Recognition of a Panacea domain by a helical minibinder

The target is an antitoxin SocA-like Panacea domain-containing protein from Lactobacillaceae, possibly represented here by a single domain.

Target sequence: MNTTYTVDQVADWYLSHEDMSPKKLQKLLYYAYAWVLTLTNEDSHHLDNRLFNNHFEAWVHGPVLPTIYRKYREYGYHSIPKQVTTPHFTDEIDDILKQVWEEYGNYTADELESITHQEKPWQEARQNVSPLDASSAPINDRTIFDYYMAQSAI

Starting binder, 64 residues in two helices: MIEEILDFLQKLKDFIADKRKEAIKLVKKSGSEELREYIDVLFDDLDFDVNETYKELKKKYVDN

The two are predicted to dock like this:
Amino acid sequence: MNTTYTVDQVADWYLSHEDMSPKKLQKLLYYAYAWVLTLTNEDSHHLDNRLFNNHFEAWVHGPVLPTIYRKYREYGYHSIPKQVTTPHFTDEIDDILKQVWEEYGNYTADELESITHQEKPWQEARQNVSPLDASSAPINDRTIFDYYMAQSAI
Amino acid sequence: MIEEILDFLQKLKDFIADKRKEAIKLVKKSGSEELREYIDVLFDDLDFDVNETYKELKKKYVDN
């Protein structure tokens, strides 16, 4: 299936569940993107199915979409208010978004950051960057697919 | 000259990283979770603004 949504639709879907900090929202968007990429494609050389077309960058505090950072930066570390609108997705995508919420939604933003720091996609993008140095390095889709595919096989 | 300005922005990124390291030490000494959150946001904002400026100037004056 070759379905692409906007990142704002996915953000609004997660924000329909609770108030959350921009940092937590970013991590949920990352895991939604990562698991859709992993679960809807058959191999890492043909990644035609993407949840959205934005590229995550490997920032100090984990994966970030700059467009979402710009949109919600006014909140700082405070919560973005819960949204009343729940965007529609196909049944397949809706099921994945729900599973991501069930797996990751109960973590704090700091806990999610720590999890992403232990995973190869973020680490690989940061391999030549000092831990506190800024980086705009993109997180590689093939690395995402390969990493989470291996996780699902355990 | 645009190359000198881009070089300055790279040096500014290094300076911000050095100061983030210093700020984290002070925040840890304080033990304040709220102060840590504030400082994290401050340095993320600084990095974002410098990086976005660098990318914009490079696109406009170097890469076209």

The target's site combines aromatic residues (W59, H61, Y69, Y77), a basic pair (R70, R73) and a loop bearing L132, D133 and A134. Every structure and effect described here is computed from a prediction of the interface, not measured. Each round alters the parent, the best design so far, and substitutions always refer to the binder.

1. Were the binder to take on R20→L + E33→D, the predicted result would be a large loss of binding. In the parent, R20 touches target V60 and L132 and hydrogen-bonds to H61, while E33 lies near target D110. The variant cannot be placed reliably, so neither substitution can be singled out.

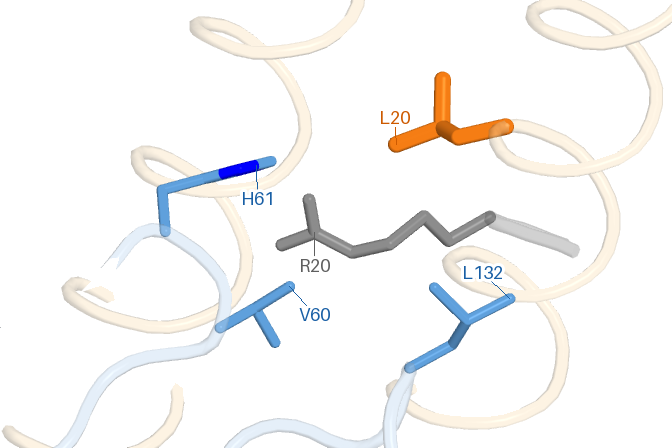
R20→L beside target V60, H61 and L132, with the old side chain gray, the new one orange and target residues blue. Throughout, dashed lines are the polar contacts of just the one model drawn; the text goes by what most predictions agree on, which may be fewer bonds.

2. If the binder takes on A17→K, its predicted engagement with the target is impaired. The lysine, on helix 1, adds a salt bridge to alanine's contact with target D133. Elsewhere, binder D44 gains a backbone hydrogen bond to target Y69, and binder F48 loses target R73. These mixed changes do not clearly explain the decline.

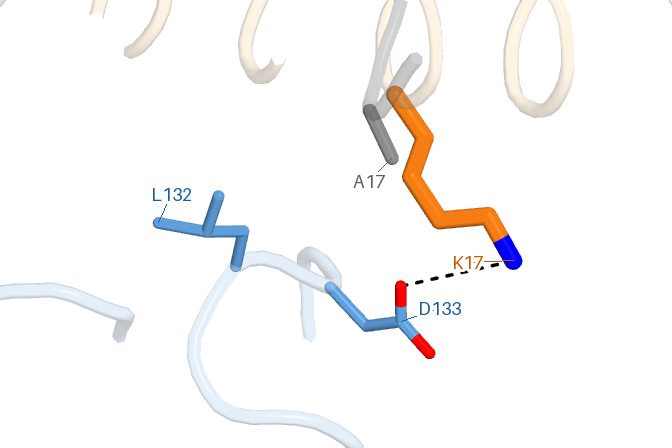
A17→K beside target L132 and D133.

3. With A17→K + N51→L in place, the binder is predicted to bind better. On helix 2, N51 only grazes target A134 and S136, whereas leucine rests against A134 and S135. Binder K17 pairs with target D133 and also reaches L132. Since K17 alone is unfavorable, leucine's nonpolar contact with the loop probably makes the difference. Both substitutions are kept.

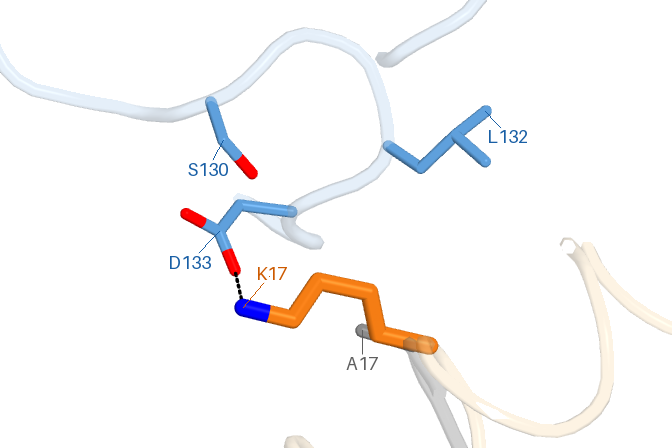
A17→K beside target S130, L132 and D133.

4. The computed binding outcome for E37→K, relative to the parent, is a gain. Either side chain lies against target Y77 from helix 2, but lysine removes a negative charge near target D110, plausibly relieving repulsion. Binder D40 also comes into contact with target H61. This variant becomes the parent.

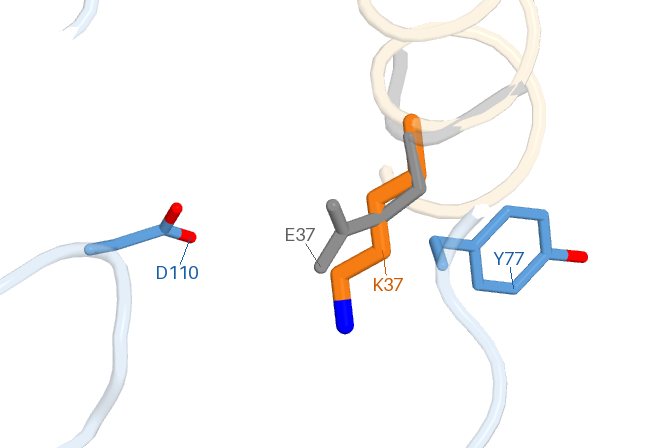
E37→K beside target Y77 and D110.

5. Were the binder to adopt K60→E, predicted binding would be essentially unchanged. Neither residue, late in helix 2, touches the target steadily, which may explain why the charge reversal is tolerated. The parent stands.

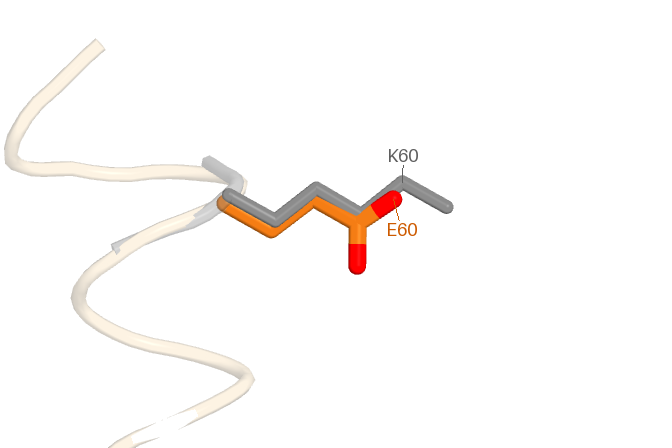
K60→E, with no target residue close enough to draw.

6. If the binder takes on D7→E + I39→F, its engagement is expected to be enhanced. Neither position, on helices 1 and 2 respectively, has a lasting target contact before or after. Binder D40 gains a hydrogen bond to target H61, and binder E52 is no longer near the like-charged target E57, though binder F48 loses target R73. The benefit appears indirect and cannot be assigned to either substitution. Both go forward.

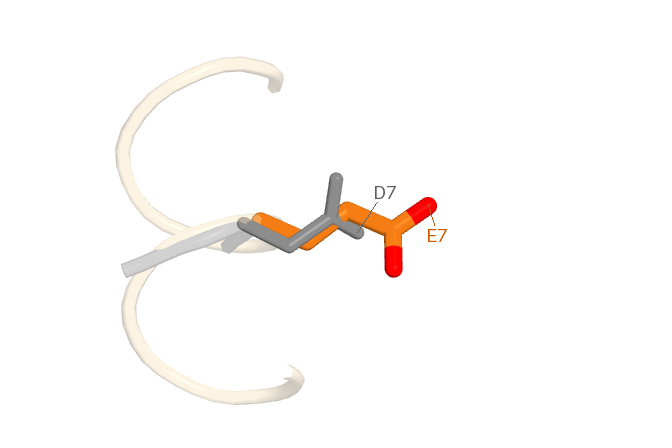
D7→E, with no target residue near enough to show.

7. With K17→F + D44→R in place, modelled binding is about the same. Phenylalanine gives up the salt bridge to target D133 but spreads across S130, L132 and D133. Arginine, on helix 2, retains target W59 and Y69 and hydrogen-bonds to the backbone of R73. Binder K21 loses target L132, and binder D40 its bond to target H61. Gains and losses may cancel, and the parent stays.

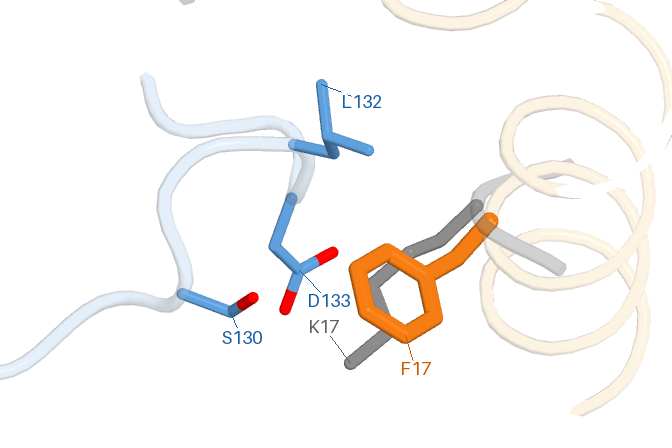
K17→F beside target S130, L132 and D133.

8. Against the parent, the predicted binding outcome for Y38→N is a wash. Asparagine keeps this helix 2 contact with target Y77 and adds a hydrogen bond to it, while the bond from binder D40 to target H61 disappears. The binder's ring seems dispensable here, but the substitution is not retained.

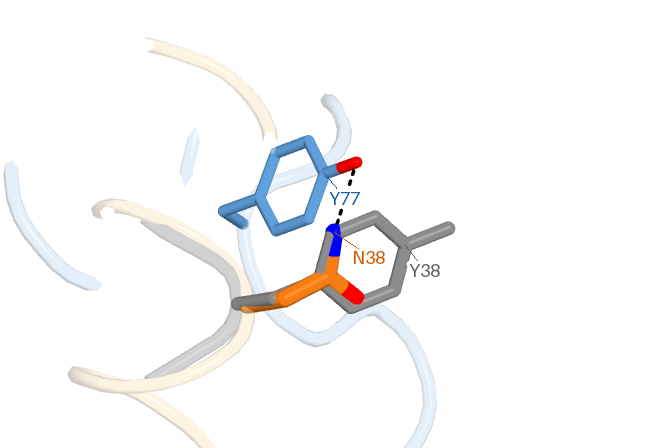
Y38→N beside target Y77.

9. Were the binder to take on D44→Q + D45→A, predicted binding would improve. Glutamine preserves the contacts with target W59 and Y69. Alanine surrenders hydrogen bonds to target Y69 and a salt bridge with R73, scarcely reaching either. Binder K13 gains a hydrogen bond to the backbone of target A134, as binder D40 loses its own to target H61. Neutral residues may cost less to bury against aromatic rings than aspartates, which must shed tightly held water. The pair joins the parent.

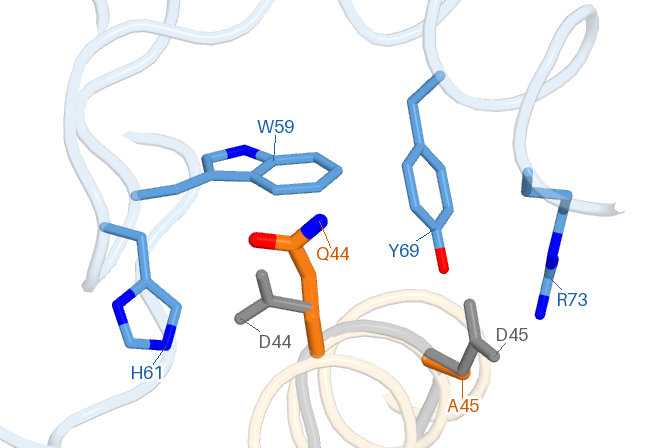
D44→Q + D45→A beside target W59, H61, Y69 and R73.

10. If the binder adopts Q44→L + F48→Y, its computed engagement is impaired. Both helix 2 positions still meet target W59 and Y69, and tyrosine adds a hydrogen bond to phenylalanine's contact with target R70. However, binder E52 loses its salt bridge to that arginine, and binder D40 leaves target H61. The hydroxyl may compete for the arginine, although leucine could also contribute. Neither is kept.

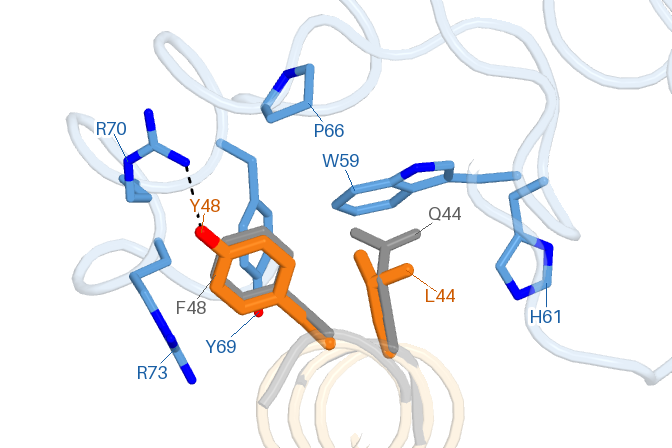
Q44→L + F48→Y beside target W59, H61, Y69 and R70.

11. With R20→K in place, the binder is expected to bind about as well. On helix 1, lysine exchanges arginine's contacts with target V60 and H61 for contact with L132 and a hydrogen bond to its backbone. Binder K17 loses its salt bridge to target D133. Either long, basic side chain apparently finds partners here, and the parent retains arginine.

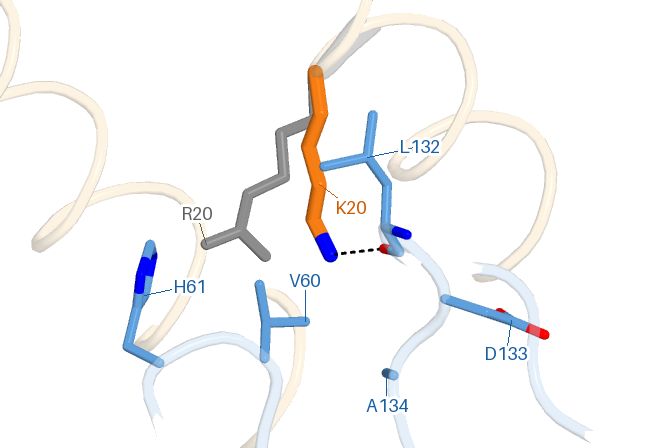
R20→K beside target V60, H61, L132 and D133.

12. The modelled binding outcome for K17→R + K21→P, compared with the parent, is a loss. Arginine maintains the salt bridge to target D133 but no longer touches L132, which position 21 still reaches. Proline lacks a backbone amide hydrogen and may disturb helix 1, though the two effects are not separated. The parent stands.

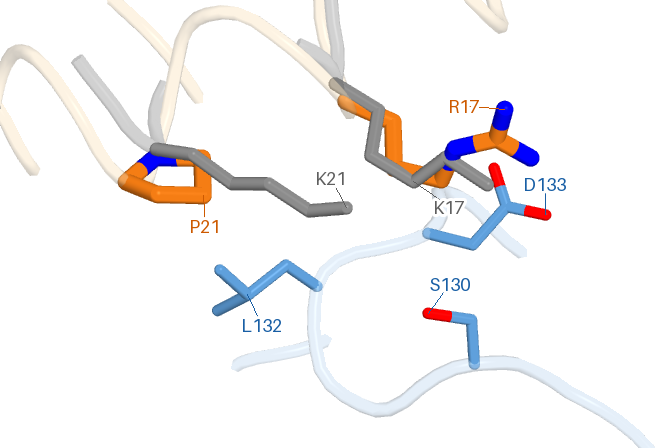
K17→R + K21→P beside target S130, L132 and D133.

13. Were the binder to take on E52→D, no appreciable change in binding would be expected. The shorter acid still reaches from helix 2 to form the salt bridge with target R70, suggesting that charge matters more than length. Glutamate stays.

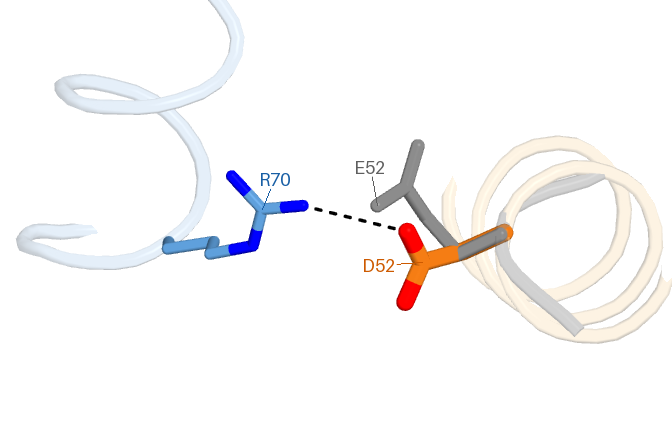
E52→D beside target R70.

14. If the binder takes on V41→S + F48→V, its predicted engagement weakens. Binder V41 sits against target G76 and Y77, which serine merely brushes. Valine at 48 retains target W59 and Y69 but falls short of R70. Both substitutions shrink the nonpolar face of helix 2, a likely cause of the decline, and both are dropped.

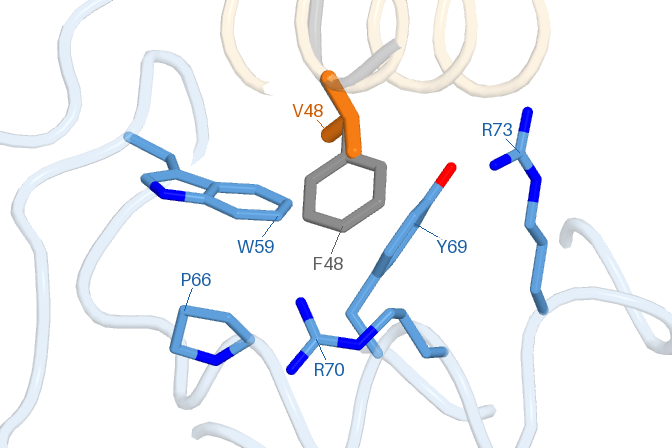
F48→V beside target W59, Y69 and R70.

15. With K13→E + D47→R in place, the binder is predicted to bind far worse. From helix 1, K13 forms a salt bridge with target D133 and hydrogen-bonds to the backbone of A134. Glutamate does neither. Arginine extends position 47's contact from target A134 to S135, while binder L51 loses target A134 and binder K17 loses target L132. Charge mismatch and crowding at the loop may both contribute. The parent is unchanged.

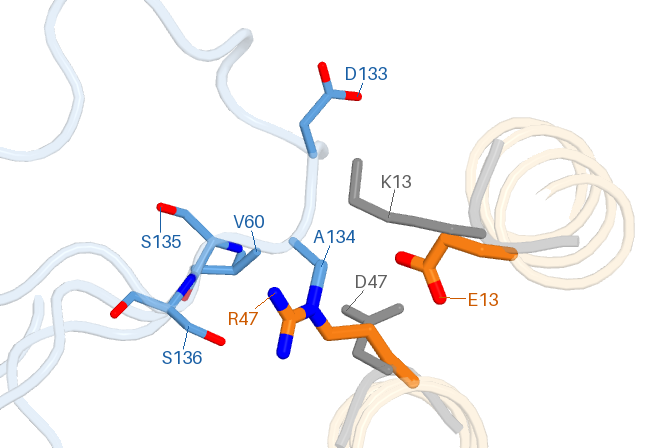
K13→E + D47→R beside target D133, A134 and S135.

16. The computed binding outcome for F48→L + L51→P, relative to the parent, is a large loss. The parent's F48 meets target W59, Y69 and R70, and its L51 meets target A134 and S135. No dependable arrangement emerges for the variant, so lost aromatic contact and a distorted helix 2 remain conjectures. Neither substitution is kept.

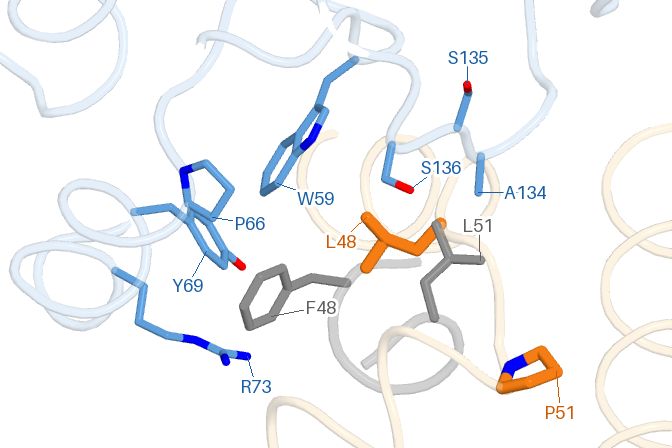
F48→L + L51→P laid onto the parent's pose, beside target W59, Y69, A134 and S135.

The best design is that of round 9, carrying D7→E + A17→K + E37→K + I39→F + D44→Q + D45→A + N51→L. Its interface is modelled with confidence, and it is predicted to bind far better than the starting design.

Final binder: MIEEILEFLQKLKDFIKDKRKEAIKLVKKSGSEELRKYFDVLFQALDFDVLETYKELKKKYVDN

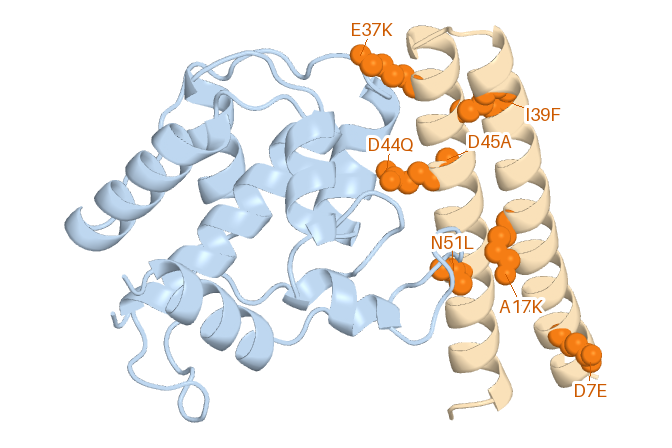
The final complex, with the target pale blue, the binder pale orange and side chains that differ from the start as orange spheres.

At the target's L132–S135 loop, the predictions favor lysines at binder positions 13 and 17 to complement target D133, with K17 appearing in an improved design only alongside leucine at 51. Binder position 20 accepts arginine or lysine.

Along binder helix 2, they favor lysine over glutamate at 37, valine at 41 against target G76 and Y77, a neutral pair at 44 and 45, and phenylalanine at 48 against target W59, Y69 and R70. Acids at binder positions 49 and 52 complement target R73 and R70, respectively. Binder E7 and F39 help as a pair without steady target contact.

The predictions disfavor prolines within the helices, smaller residues at 41 and 48, and reversed charges at 13 and 47, as well as R20→L + E33→D and Q44→L + F48→Y. Each of these cautions rests on paired substitutions, so the share of any single residue remains uncertain.